The target is a cyanobacterial iron-sulfur cluster assembly accessory protein, or possibly one domain of it: MIHLSTVAAKEINRLQLKHQQLEARLRLGVQKGGCAEFYYTLDFDEGINPGDRIYECGGISVIVDEQSVHYIADLTLEYSEDLMGGGFRFHNPKALESCGCGNSFRAG

The starting design is a 76-residue minibinder: GKLREARRYKREAARYYRRGTKRSYKRARRYLKKAIRILEEYFPHGEHHYEPDSQLMDDRDLEHYKRFLKEIERRQ

The predicted pose of the binder on its target:
Amino acid sequence: MIHLSTVAAKEINRLQLKHQQLEARLRLGVQKGGCAEFYYTLDFDEGINPGDRIYECGGISVIVDEQSVHYIADLTLEYSEDLMGGGFRFHNPKALESCGCGNSFRAG
Amino acid sequence: GKLREARRYKREAARYYRRGTKRSYKRARRYLKKAIRILEEYFPHGEHHYEPDSQLMDDRDLEHYKRFLKEIERRQ
Repeated sequence: MIHLSTVAAKEINRLQLKHQQLEARLRLGVQKGGCAEFYYTLDFDEGINPGDRIYECGGISVIVDEQSVHYIADLTLEYSEDLMGGGFRFHNPKALESCGCGNSFRAG
Repeated sequence: GKLREARRYKREAARYYRRGTKRSYKRARRYLKKAIRILEEYFPHGEHHYEPDSQLMDDRDLEHYKRFLKEIERRQ
């Protein structure tokens, strides 16, 4: 189950409205690389591919490709506002290790 | 990509800023200027470019980084 914090959902809605992405879904995934084995990706995508999984999270339609779902099925997406502005943060219980940056991880 | 690198520089700036010493503020400033330079190349006209590793950054992030830079400079 993919989870979005209330703050993360609000920020995604703001970005969708600002950039006219209301017909797109939030594509959440992983790619190889970064300071660890994988890093997280976010994008707005109007398309869908065979095997994609769609989740409805806090009023946000989230799409995850078949390969990524194994790594992030229980991920919580958060949004942090601090002195330097915002940033999405990824809490992934399937990660064995996370990089100090929080944007990459090592899977089991 | 370059936007992921900018986020890395911003995180380093935050790390040094949280130390709270005069010396650490100088390091925070240097890192944050690097991040801002990258964002100014990507968002010169306030446009957004969606890439998978951008994590939805846009010109609002540049504005926030500049506000943080002013705060660091105030503390020096």

On the target, the site includes a hydrophobic patch (L15, L42, F44, F88), charged helix residues (E11, R14, K18) and a loop bearing L83 and M84. The starting binder meets the patch with a loop of its own, and the target loop with helices 1 and 3. All structures are computed, and every verdict on binding comes from prediction rather than measurement.

## Design 1: K10->V/L56->Y

Binder K10 rests on target M84, while L56 sits in the hydrophobic patch. The variant is dropped, as it is predicted to bind worse. No reliable pose emerges. Tyrosine may be too bulky for the patch, but its effect cannot be separated from valine's.

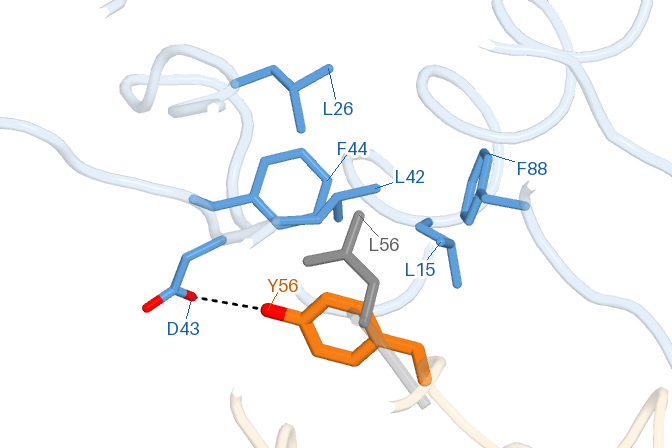
L56->Y near target L15, L42, F44 and F88, with the old side chain gray, the new one orange and target residues blue. Each close-up shows one of several predicted models, with close polar atoms joined by dashes; the text goes by what most predictions agree on, which may be fewer bonds.

## Design 2: R60->Q/D61->L

Binder R60 forms salt bridges with target E11 and E81, and D61 grazes target G86. The resulting binder is predicted to be looser than the best design so far. Its placement is uncertain, though neutral glutamine could not keep those salt bridges, which may contribute.

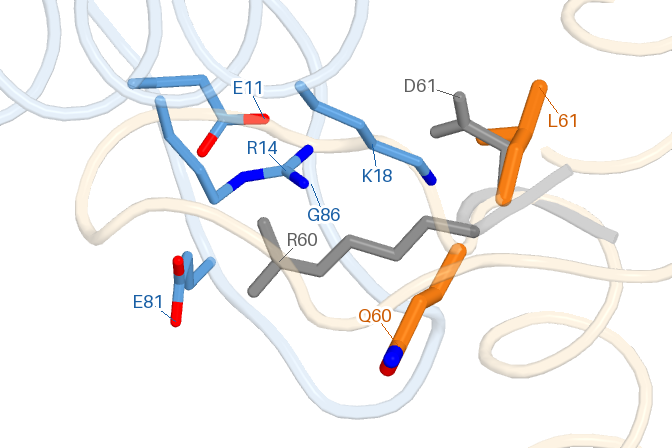
R60->Q/D61->L, overlaid on the earlier pose, near target E11, E81 and G86.

## Design 3: F68->L

Binder F68, in helix 3, lies against target M84. Predicted affinity is essentially unaltered, so F68 stays. Leucine touches both L83 and M84 of the target, suggesting that this contact needs no aromatic ring.

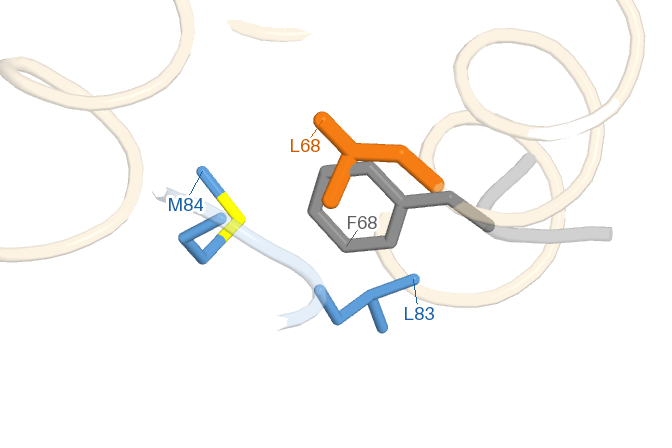
F68->L beside target L83 and M84.

## Design 4: K10->H/E51->D

Binder K10 contacts target M84, and loop residue E51 only brushes target L42. Should the pair be adopted, the target is expected to be held about equally tightly, so it is set aside. Histidine hydrogen-bonds to the M84 backbone without evident benefit, and aspartate remains peripheral.

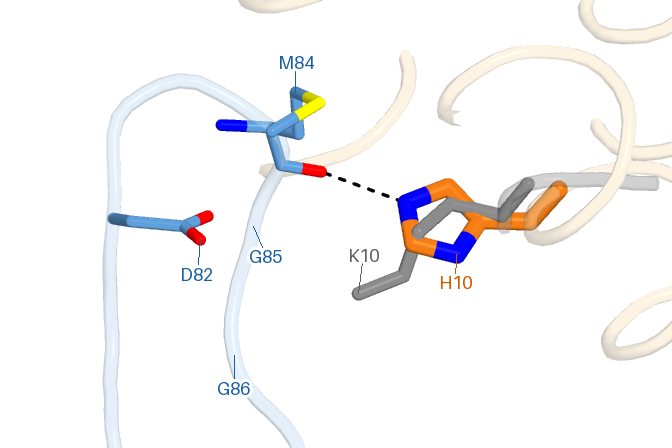
K10->H beside target D82, M84 and G85.

## Design 5: P52->R/D59->Y

Binder P52 touches target T41 and shares a backbone hydrogen bond with L42, while binder D59 pairs with target K18. Against the best design so far, predicted binding is judged worse. The complex cannot be modelled with confidence. Losing either proline's loop rigidity or the salt bridge could be responsible.

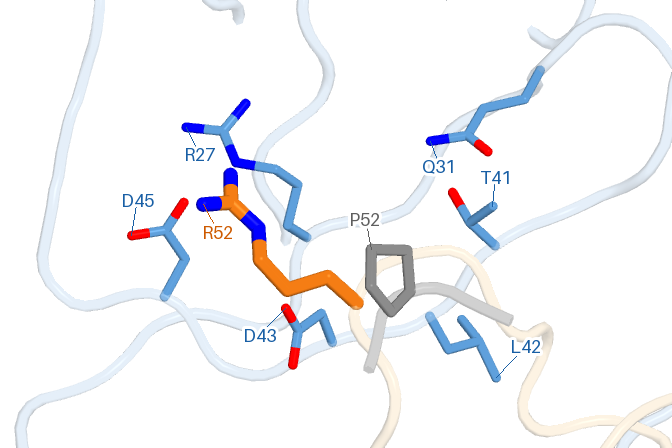
P52->R, overlaid on the earlier pose, near target T41, L42 and D43.

## Design 6: A14->L

Here the substitution enlarges binder A14, a helix 1 residue touching target M84. Computed binding is about unaffected, and alanine stays. Leucine meets the same methionine, so extra bulk apparently adds little.

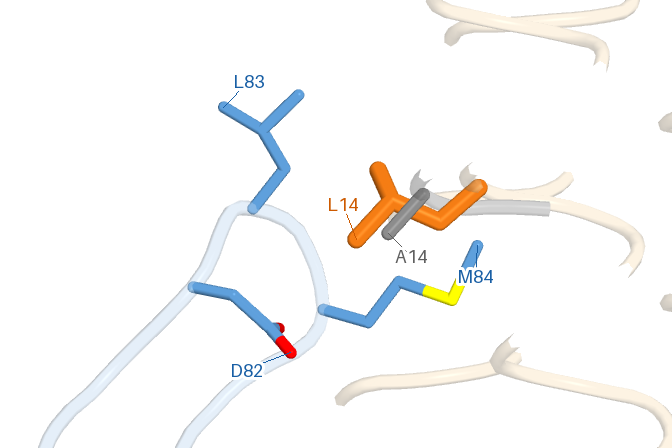
A14->L beside target D82, L83 and M84.

## Design 7: R7->N

Binder R7, in helix 1, makes marginal contact with target N103. The variant brings no clear predicted gain or loss and is not kept. Asparagine is equally marginal. The binder loop gains contacts with target H19 and L15 but loses hydrogen bonds to Y40 and L42, changes that may cancel.

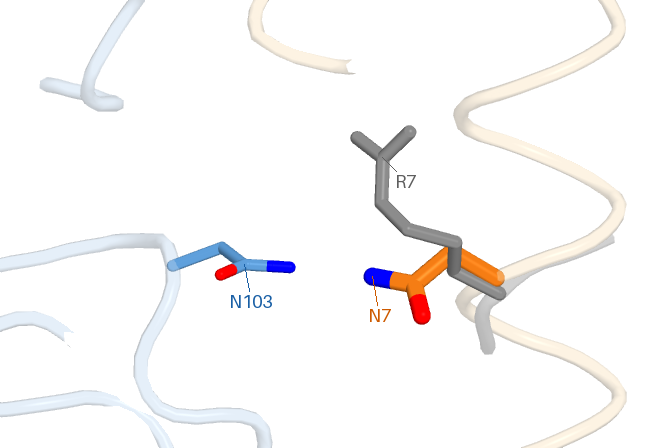
R7->N near target N103.

## Design 8: K10->Q/H64->R

Binder K10 and H64 lean on the target loop at M84 and G85, respectively. The resulting binder is predicted to be tighter and becomes the best design so far. Q10 hydrogen-bonds to the M84 backbone. R64 hydrogen-bonds to target Y79, forms a salt bridge with E81 and contacts L83 and G86. Arginine's reach and charge plausibly help, although neither substitution is tested alone.

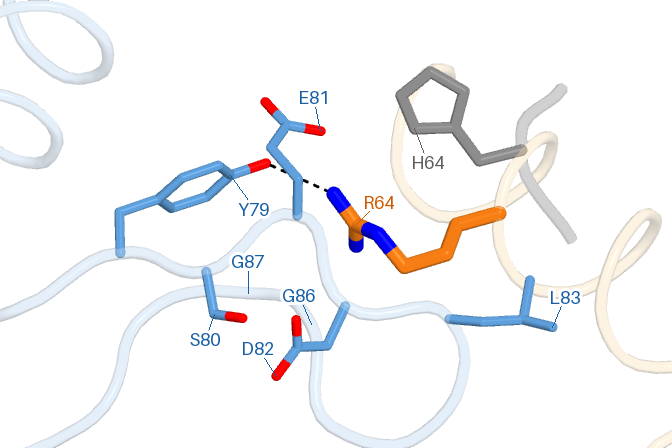
H64->R among target Y79, E81, L83 and G86.

## Design 9: G46->E/L56->I

In the binder loop, G46 has no lasting target contact, whereas L56 occupies the hydrophobic patch. Predicted affinity is severely compromised. No dependable pose is available to explain this. The loop may need glycine's flexibility, or isoleucine's branching may fit poorly with these neighbors.

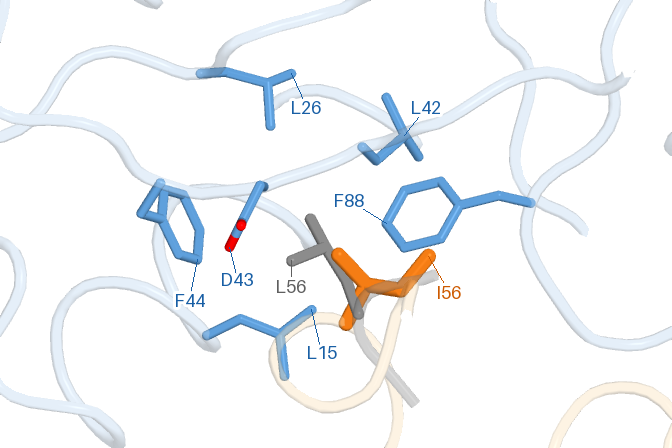
L56->I near target L15, L42, F44 and F88.

## Design 10: L56->F

Binder L56 contacts target L15, L42, D43, F44 and F88. Should phenylalanine be adopted, the target is expected to be held more weakly. The ring keeps those partners and also reaches target I12 and L26, but binder Y50 loses its packing against target H19 and F44. The larger residue seems to fit at the expense of the surrounding loop.

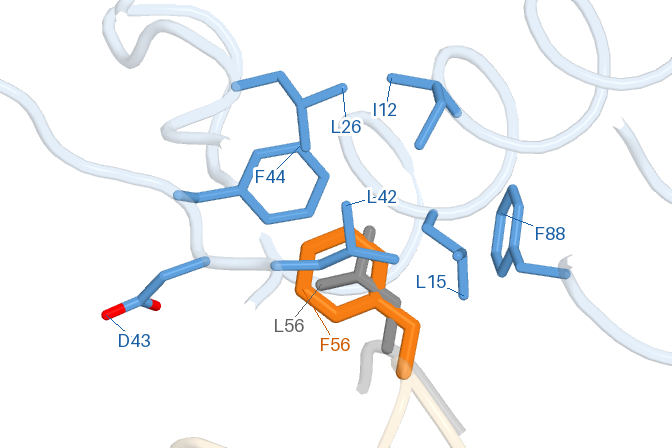
L56->F among target I12, L15, L26, F44 and F88.

## Design 11: P52->A/R60->L

Binder P52 now only skims target D43, while R60 still bridges target E11 and E81. Compared with the best design so far, computed binding is far worse. No trustworthy pose results. As in designs 2 and 5, removing the charge or the proline may be costly, but neither is isolated.

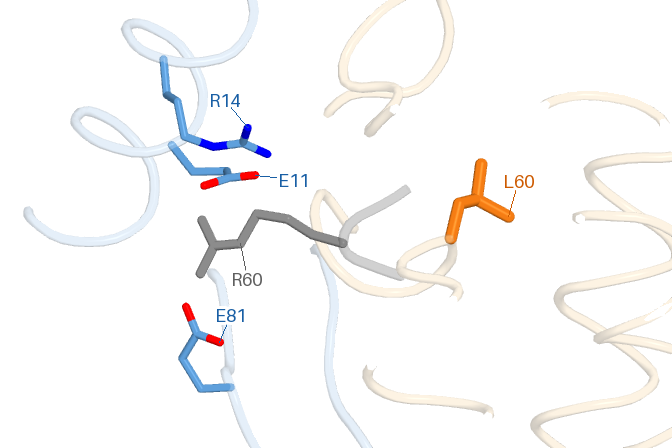
R60->L, overlaid on the earlier pose, near target E11, R14 and E81.

## Design 12: D58->P

Here proline replaces binder loop residue D58, which forms salt bridges with target R14 and K18 and touches L15. Predicted binding is greatly diminished. The binder cannot be placed reliably. Proline removes the negative charge and restricts the backbone, and either could explain the loss.

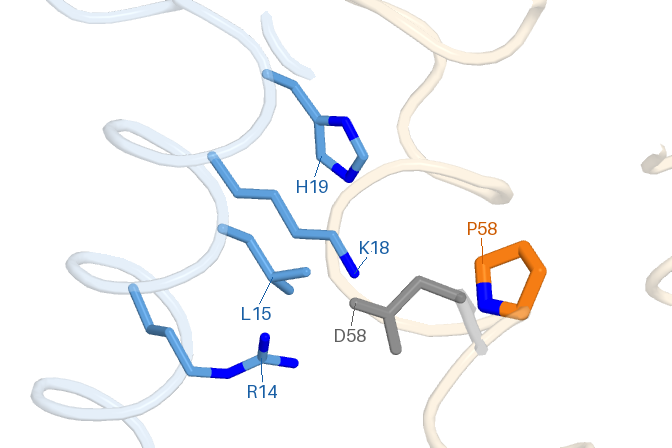
D58->P, overlaid on the earlier pose, near target R14, L15 and K18.

## Design 13: P44->A

Binder P44 lies in helix 2, without persistent target contact. The variant is a keeper, predicted to bind better, and becomes the best design so far. Alanine makes no steady contact either. Binder Q55 gains contact with target F90, while Y50 loses hydrogen bonds to target D43 and F44. These contacts do not explain the gain, which may be indirect.

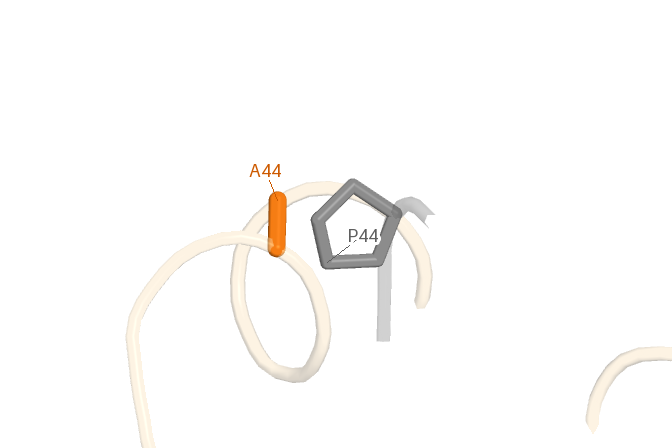
P44->A, with no target residue close enough to draw.

## Design 14: Q55->Y/D59->E

Binder Q55 hydrogen-bonds to the target Y40 backbone and touches F90, and binder D59 pairs with target K18. The result is a looser predicted binder than the best design so far. E59 keeps the salt bridge, while Y55 lies against target H19, Q21 and F44. Binder L56 loses contact with target L15, suggesting a less well seated loop.

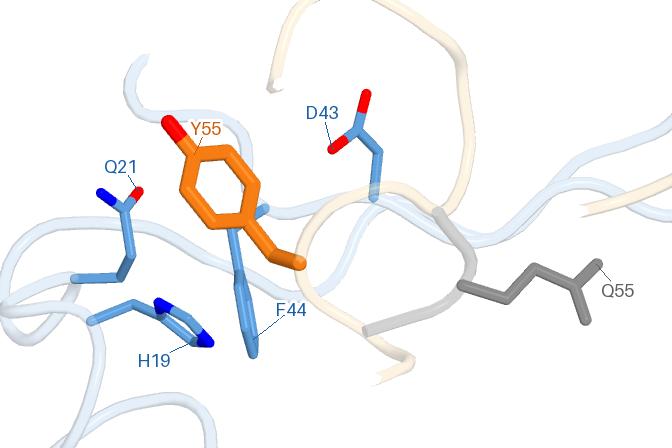
Q55->Y near target H19, Q21 and F44, with the old binder overlaid on the new pose.

## Design 15: Q55->Y/L56->I

Binder Q55 contacts target Y40 and F90, and its neighbor L56 fills the hydrophobic patch. Predicted affinity is greatly improved, and both substitutions are carried forward. Y55 now lies against target L42 and F88 and hydrogen-bonds to the backbone of each. I56 retains leucine's partners except F88, and binder R7 gains hydrogen bonds to the target backbone at G86 and F88.

Each substitution fares worse with another partner (designs 9 and 14), so they may cooperate, with isoleucine leaving room for tyrosine at F88.

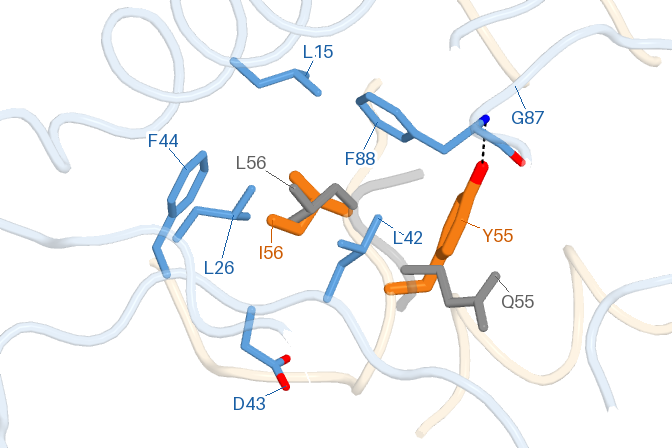
Q55->Y/L56->I among target L15, L42, F44 and F88.

## Design 16: E12->P/R64->K

Binder E12, in helix 1, scarcely reaches target C101, while R64 hydrogen-bonds to target Y79 and touches G85. Should this pair be adopted, the target is expected to be held far more weakly. P12 has no stable contact. K64 keeps the Y79 bond and forms a salt bridge with target E81, so helix disruption by proline is the likelier, though unproven, cause.

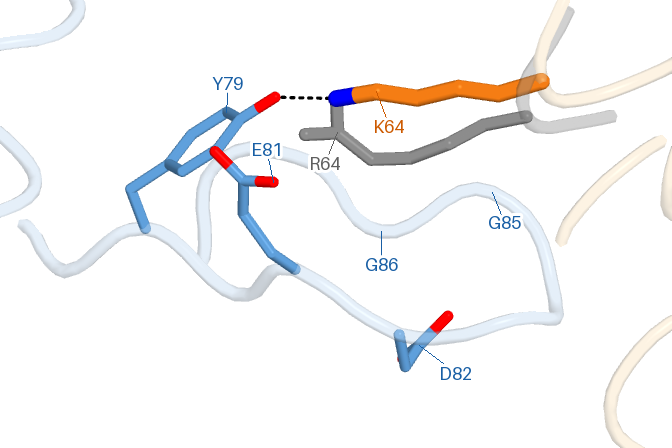
R64->K near target Y79, E81 and G85.

## Design 17: Y55->I/I56->L

Binder Y55 and I56 share the hydrophobic patch, with tyrosine covering target L42 and F88. Against the best design so far, modelled binding is judged far worse. L56 regains F88, but I55 keeps only the backbone bond to L42, and binder R7 loses target G86 and G87. This is consistent with the paired fit inferred for design 15.

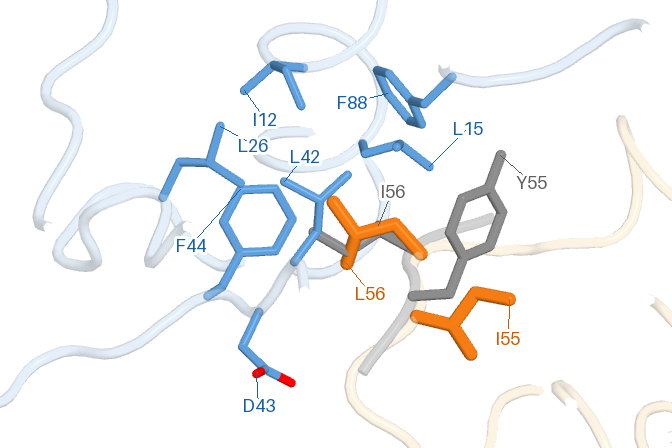
Y55->I/I56->L among target L15, L42, F44 and F88.

## What the predictions favor

Design 15 is the best overall, carries K10->Q/P44->A/Q55->Y/L56->I/H64->R, and is predicted to bind far better than the start: GKLREARRYQREAARYYRRGTKRSYKRARRYLKKAIRILEEYFAHGEHHYEPDSYIMDDRDLERYKRFLKEIERRQ

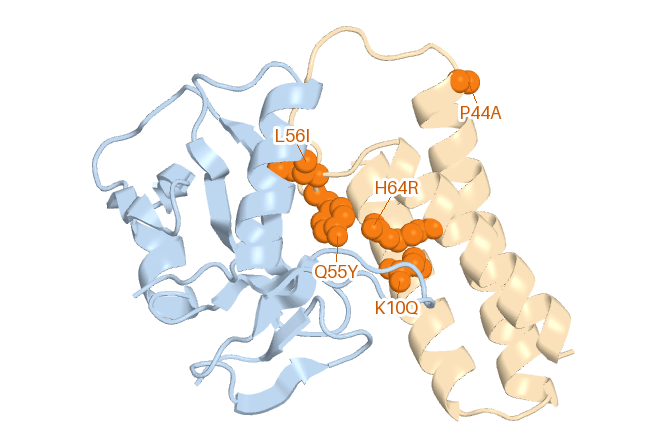
The final complex, with the target pale blue, the binder pale orange and side chains that differ from the start as orange spheres.

The predictions favor a binder loop that pairs its backbone with target L42 and covers the hydrophobic patch with tyrosine at 55 and isoleucine at 56, introduced together. Beside them, acidic binder residues suit the target's positive charges, with D58 meeting R14 and K18, and D59 meeting K18.

At the target's loop, they favor the long polar pair of binder Q10 and R64, which hydrogen-bond to the M84 backbone and nearby Y79. Binder positions 14 and 68 supply nonpolar contact with M84, and each tolerates leucine. Away from the interface, alanine is preferred to proline at binder 44.

The predictions disfavor phenylalanine at binder 56, despite its added contacts, and proline at 58. Paired substitutions also argue, less conclusively, against proline within helix 1 and against replacing binder G46, P52, D59 or R60.